Side-chain changes in a minibinder against an HPt domain

The target is an HPt domain-containing protein from Pseudomonadota.

Target sequence: MATRGRGEQSASLIPTARTATMHPTSNVSPSVVAQFPLQVITTLTELFGTDLQQWRFIVDLFCETVEQDLANLANAIRTADDDTQIVEAAHRIVGSARMLGHQAIGDAARCIERAAQSIGPYQQRVEDMQSALTCLRALASEFRQQASGCPWSDAAVAG

Starting minibinder: MSKKKKRLRLRLKGKPTEEEVRKAIKKVFQFLSDSDIDPDHQRRTLKRLADELEENKSSSSSIKIELEKDESGKSLSFKIEEED

Structure prediction before any mutation:
């Protein structure tokens, strides 16, 4: 059993079928497409076609960049002497999300950026930023999990 | 006032390693993320960089990459030059 379970290896038999793939452009697995928001798939396709190793690289880069900026953002909210560091970190996350097409992450980061720039009671602004930060962390963690579960290598082999 | 970089300059020697290419793309991605430039323009810039690096991966020529934001933060100058 040298193959990785093409299909029906439910205990006993299987041939590895090449029948479903006659054209390289049909090599993008539905399971890869299903991992990510539609806009992210659209963006990656526009940038890199079906080169899933480049997709993986950009997705991993996005996750790394957002995670670093989240750490900076959380620290800036905790220590805030002024809102500049908060706005800068949130704005970078908005920019990264817009480039990849991840609307939900972008929207959550924009909420933090807007709260940091708002005019109002300090405690309410901090509470709003902390609530949005919790949401943003959950979204970023979810996206990292989607990326980690993606069958990058299996999808690329078909080409 | 933010201490954002207004200019990014990179140079890759001929036949760069995959790691060197990835580091260059990472730096450009992060530079673009720290800007107010239209997202479609950001994406086109990233795609142009990726295409140029793919074309040059087997070349012995060095390439020089320059990006510069204007004072408004809404415009980007992007230059790639082969050396050799």
């Amino acid at each position: 059993m040298a193959t990785r379970g093409r299909g029906e290896q439910s205990a006993s038999l299987i041939p590895t079928a090449r029948t479903a793939t006659m054209h390289p452009t049909s090599n993008v697995s539905p399971s890869v497409v299903a991992q990510f928001p539609l806009q992210v798939i659209t963006t990656l396709t526009e940038l890199f076609g079906t080169d899933l190793q480049q997709w993986r690289f950009i997705v991993d880069l996005f996750c790394e960049t957002v995670e670093q900026d989240l750490a900076n953002l959380a620290n800036a909210i905790r220590t805030a002497d002024d809102d500049t560091q908060i706005v800068e970190a949130a704005h970078r996350i908005v920019g990264s999300a817009r480039m990849l097409g991840h609307q939900a992450i972008g929207d959550a980061a924009r909420c933090i950026e807007r709260a940091a720039q708002s005019i109002g009671p300090y405690q309410q602004r901090v509470e709003d930023m902390q609530s949005a930060l919790t949401c943003l962390r959950a979204l970023a963690s979810e996206f990292r999990q989607q990326a980690s579960g993606c069958p990058w290598s299996d999808a690329a082999v078909a080409g | 006032m933010s201490k954002k970089k207004k200019r990014l300059r990179l140079r890759l020697k001929g036949k760069p390693t995959e790691e060197e290419v990835r580091k260059a793309i990472k730096k450009v991605f992060q530079f673009l993320s720290d800007s107010d430039i239209d997202p479609d323009h950001q994406r086109r810039t990233l795609k142009r960089l990726a295409d140029e690096l793919e074309e040059n991966k087997s070349s012995s020529s060095s390439i020089k990459i320059e990006l510069e934001k204007d004072e408004s933060g809404k415009s980007l100058s992007f230059k790639i030059e082969e050396e050799d």

Every structure and every verdict on binding here comes from computation, not experiment.

1. Our first mutant changes the binder at R7I, S33Q and D34Q, for a predicted loss. On helix 1, S33 hydrogen-bonds to the target's S96; glutamine keeps that bond and also reaches D69 and the backbone of R92. Position 34 still lies against R92, and position 7 has no steady contact. The contacts don't explain the loss, and the starting design remains the parent.

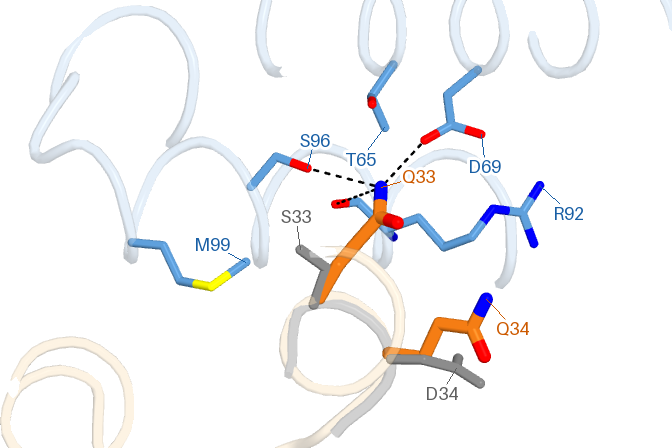
S33Q and D34Q near target D69, R92 and S96, with the old binder overlaid on the new pose, old side chains gray, new ones orange and target residues blue. Each close-up shows one of several predicted models, with close polar atoms joined by dashes; a bond that most other predictions lack is treated as absent in the text.

2. With R22V, F29M and I37L, the binder is far less likely to bind, by the model. F29, on helix 1, rests on the target's L61, F62, S96 and M99. Methionine keeps only L61 and M99, and the pose shifts. Position 22 still meets target F57 and position 37 still grazes R98, so I suspect the missing ring.

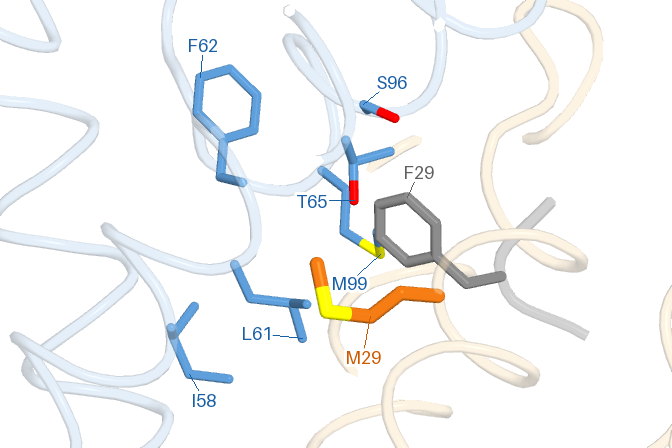
F29M beside target L61, F62, S96 and M99.

3. Next come S2E, S33D and P39K, a large predicted loss with no reliable placement on the target. Aspartate at 33 would put negative charge near the target's D69, while lysine would replace a helix 2 proline that sits against the target's positive R98. Either could mean repulsion. S2 only brushes target E88.

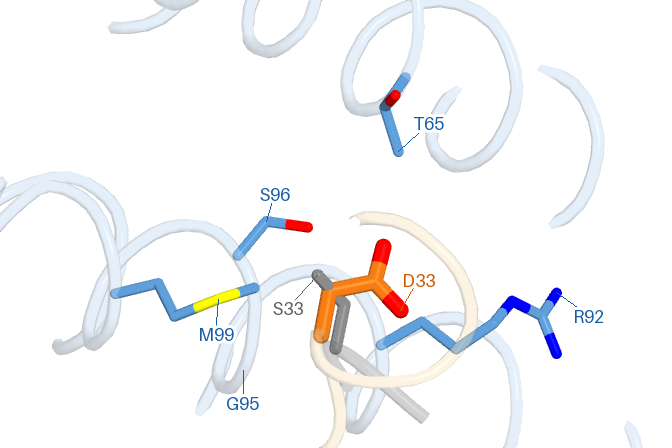
S33D, laid onto the parent's pose, near target T65, R92 and S96.

4. L32V, S33Q and P39N make a mutant less likely to bind, by the model. Q33 again bonds to the target's D69, S96 and R92, while V32 and N39 keep their partners, M99 and R98. But binder F29 loses target F62, and binder R43 trades its bond to the M99 backbone for one to target T43. Extra hydrogen bonds at 33 may not make up for poorer packing.

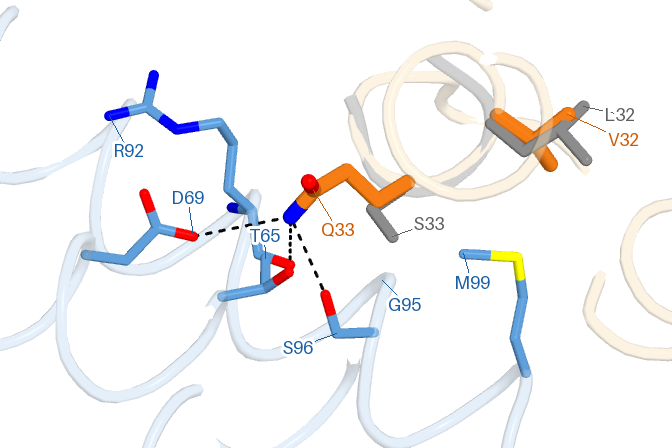
S33Q and L32V near target D69, R92, S96 and M99.

5. F29H, L32R and D36M bring a large predicted loss, and the model cannot settle on a complex. F29 and L32 both cover the target's M99, and polar replacements are probably costly to bury there. In the loop between the binder's helices, methionine also cannot reproduce D36's hydrogen bond to target H91.

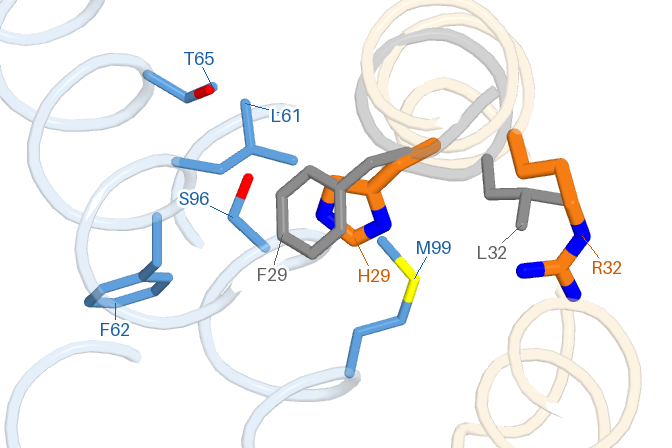
F29H and L32R, laid onto the parent's pose, near target L61, F62 and M99.

6. Now take F29Y, A50P and E54D: a predicted loss. Tyrosine keeps the target's L61, F62 and M99 but loses S96, and binder S35 gains contacts with H91, V94 and R98. Positions 50 and 54 have little contact with the target. Proline at 50 could distort helix 2, however, so we cannot blame the tyrosine alone.

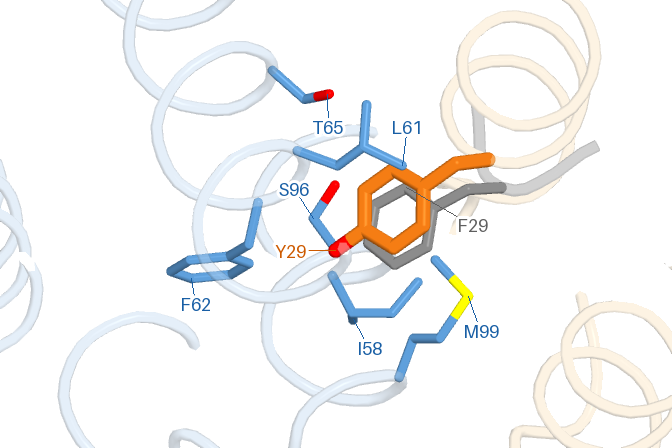
F29Y beside target L61, F62, S96 and M99.

7. The mutant with R22I, K47M and E54N is much less likely to bind, by the model, and has no dependable pose. In the parent, R22 lies against target F57 and K47, on helix 2, against target L47; E54 has no steady partner. Hydrophobic replacements look reasonable for those neighbors, so the contacts offer no clear explanation.

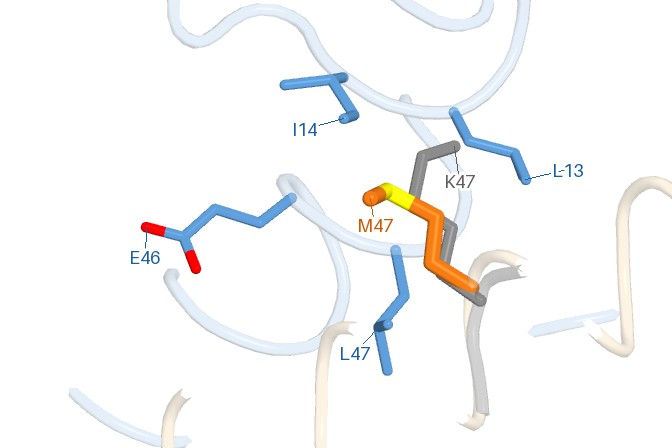
K47M near target E46 and L47.

8. For L32F, D34E and D36E we get a large predicted loss and no credible complex. Each side chain grows. Phenylalanine may crowd the target's M99, and the glutamates may overshoot R92 and H91, which the shorter aspartates already reach.

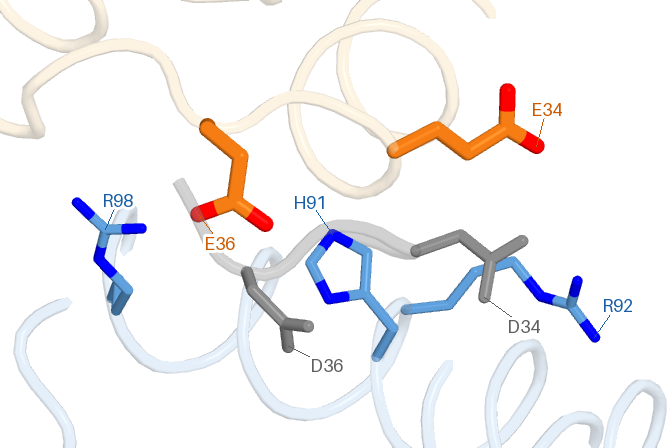
D34E and D36E near target H91, R92 and R98.

9. K3R, S33T and D36E give a predicted loss. R3 picks up the target's E88, but T33 touches G95 and S96 without serine's hydrogen bond, and E36 no longer bonds to H91. The lost polar links plausibly outweigh the added packing, even though both changes are conservative.

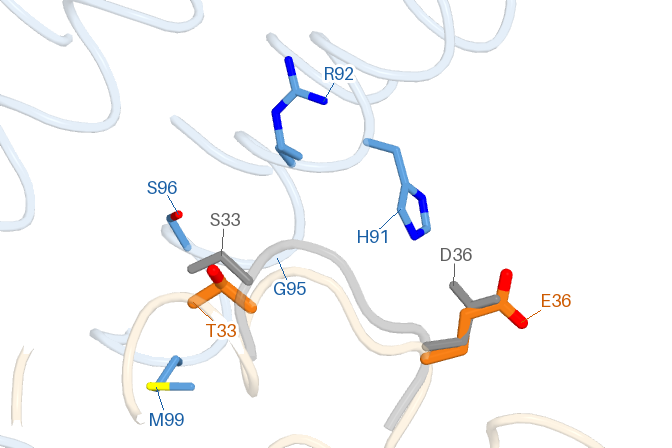
S33T and D36E near target H91, G95 and S96.

10. Carrying K26V, R43Q and E54S, the binder is far less likely to bind, by the model, and cannot be placed with confidence. K26, on helix 1, rests on target L61 and forms a salt bridge with E64, which valine cannot do. R43, on helix 2, touches target T43 and bonds to the backbone of R98 and M99. Both are replaced together, so their costs cannot be separated.

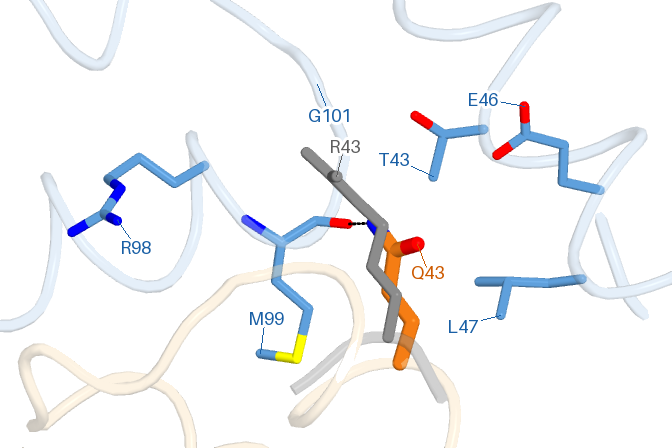
R43Q near target T43, R98 and M99.

11. A large predicted loss follows from F29L, P39Q and K47M, again without a trustworthy pose. Leucine is hydrophobic but lacks the broad ring that spans the target's L61, F62 and M99. Removing the proline beside target R98, or the lysine beside target L47, may add to the damage.

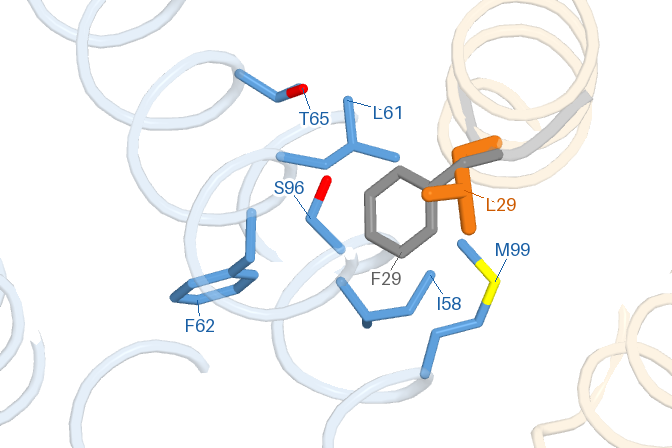
F29L, laid onto the parent's pose, near target L61, F62 and M99.

12. S33G, S35N and R43L leave the binder much less likely to bind, by the model, with its placement unresolved. Glycine has no side chain to bond to target S96 and may loosen helix 1. Leucine cannot supply arginine's bonds to the target backbone. S35, in the loop, only skims target H91.

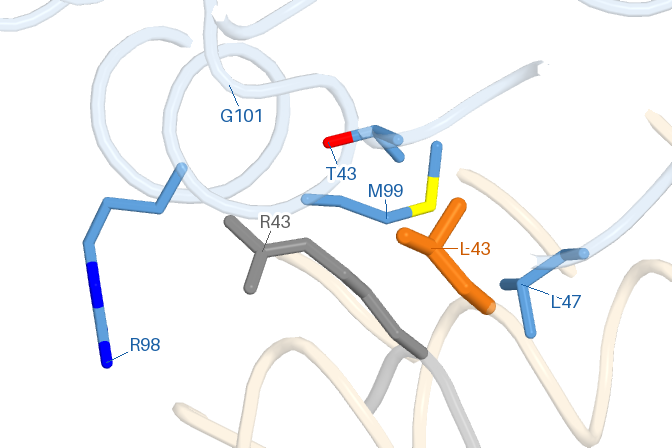
R43L near target T43, R98 and M99.

13. The combination F29Y, D51E and L76I is a predicted gain and becomes the parent. The ring at 29 keeps the target's L61, F62 and M99 and adds T65, and the tyrosine hydrogen-bonds to S96. The pose shifts, with binder D34 leaving R92 and joining S35 in bonding to H91. Positions 51 and 76 have no steady target contact, making tyrosine the likeliest contributor. Yet it also appears in mutant 6, so its value seems to depend on the accompanying changes.

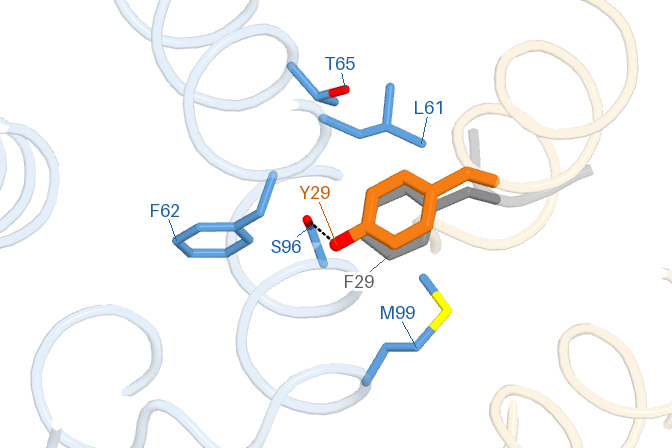
F29Y beside target L61, F62, T65, S96 and M99.

14. On this parent, P39A, Q42L and K47Y produce a large predicted loss and no convincing complex. All three lie on helix 2. Q42 rests on target M99 and bonds to the backbone of G95, while K47 bonds to the backbone of target E46. Leucine's side chain cannot make such a bond, tyrosine may fit poorly, and alanine offers target R98 less surface than proline.

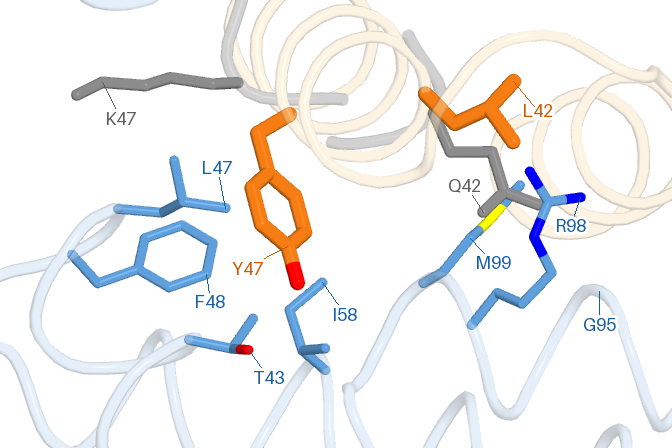
K47Y and Q42L near target L47, G95 and M99.

15. With R22N, S33K and R43Q, the mutant is far more likely to bind, by the model, and takes over as parent. S33 merely touches target S96, whereas K33 bonds to S96 and the R92 backbone, lies against T65 and forms a salt bridge with D69. Glutamine makes similar bonds in mutants 1 and 4, so positive charge may be the difference, though no mutant isolates it. N22 keeps target F57, and Q43 exchanges backbone bonds for packing against R98 and M99. As the pose shifts, binder I25 gains F48, Y29 swaps F62 for a bond to T65, and D34 leaves H91 to pair with R92. The K26 salt bridge to E64 disappears, so neither it nor R43, both removed in mutant 10, appears essential here.

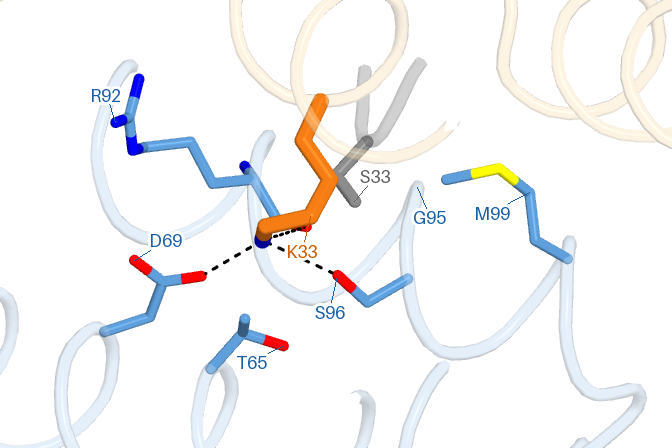
S33K near target T65, D69, R92 and S96.

16. Y29R, P39A and K47E amount to a large predicted loss, with no reliable pose. Arginine would bring charge onto the target's L61 and M99, where tyrosine combines packing with bonds to T65 and S96. Alanine probably underfills proline's place among H91, V94, G95 and R98, and E47 reverses a charge near the target's acidic E46.

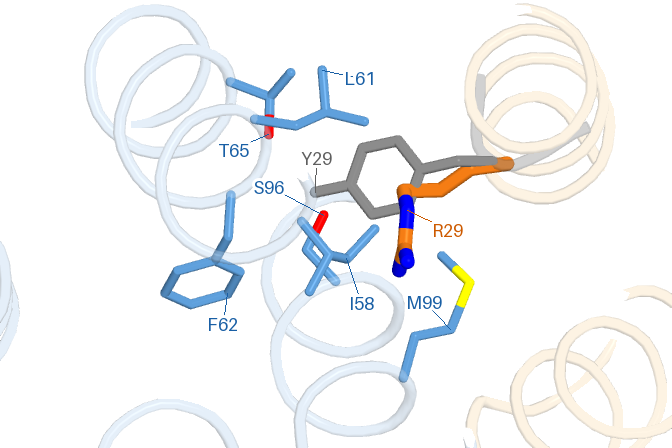
Y29R, laid onto the parent's pose, near target L61, T65, S96 and M99.

17. The changes I25P, D34E and D36E make the binder much less likely to bind, by the model, and its position is uncertain. I25 sits against the target's F48 and F57, and proline probably disrupts both that packing and helix 1. E34 may misalign the salt bridge to target R92, while D36 has only a slight touch with H91 to lose.

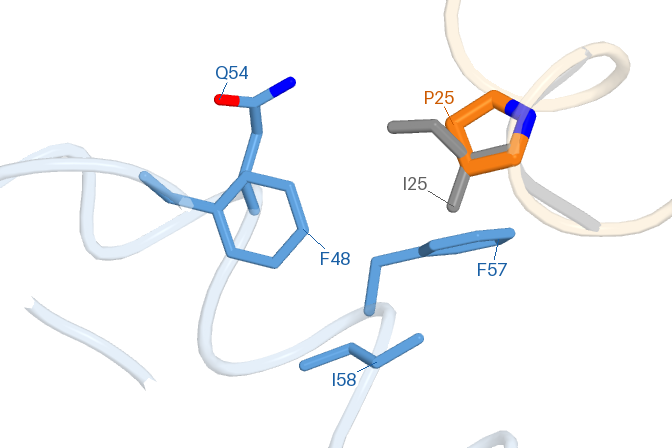
I25P, laid onto the parent's pose, near target F48 and F57.

The best design is mutant 15, a large predicted gain over the start, with a confidently modelled interface. It carries R22N, F29Y, S33K, R43Q, D51E and L76I.

Final sequence: MSKKKKRLRLRLKGKPTEEEVNKAIKKVYQFLKDSDIDPDHQQRTLKRLAEELEENKSSSSSIKIELEKDESGKSISFKIEEED

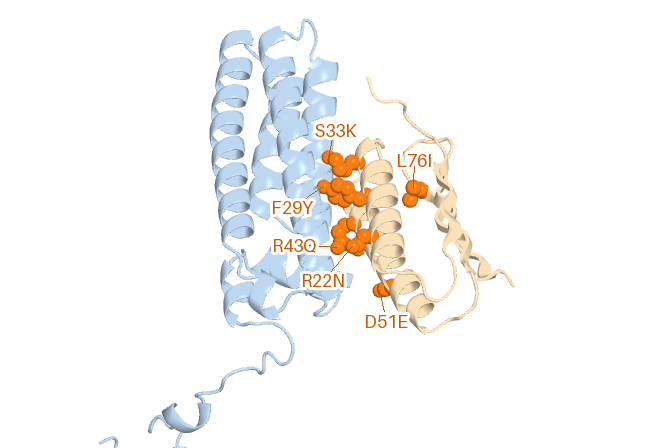
The whole final complex, with the target pale blue, the binder pale orange and side chains that differ from the start as orange spheres.

So what does this target want? The predictions favor hydrophobic packing bordered by matched charges. On binder helix 1, that means isoleucine at 25 against target F48 and F57, an aromatic ring at 29 over L61 and M99, and leucine at 32. Tyrosine at 29 can also bond to T65 and S96. Lysine at 33 suits the target's D69, and aspartate at 34 suits R92. On helix 2, the predictions favor proline at 39 near target R98, glutamines at 42 and 43 against M99, and lysine at 47 beside target L47.

They argue against giving up the large aromatic side chain at 29, putting an acid at 33, lengthening the aspartates at 34 and 36, replacing P39 or K47, and placing proline in the middle of either helix. Since every mutant combines several changes, each of these preferences remains an inference.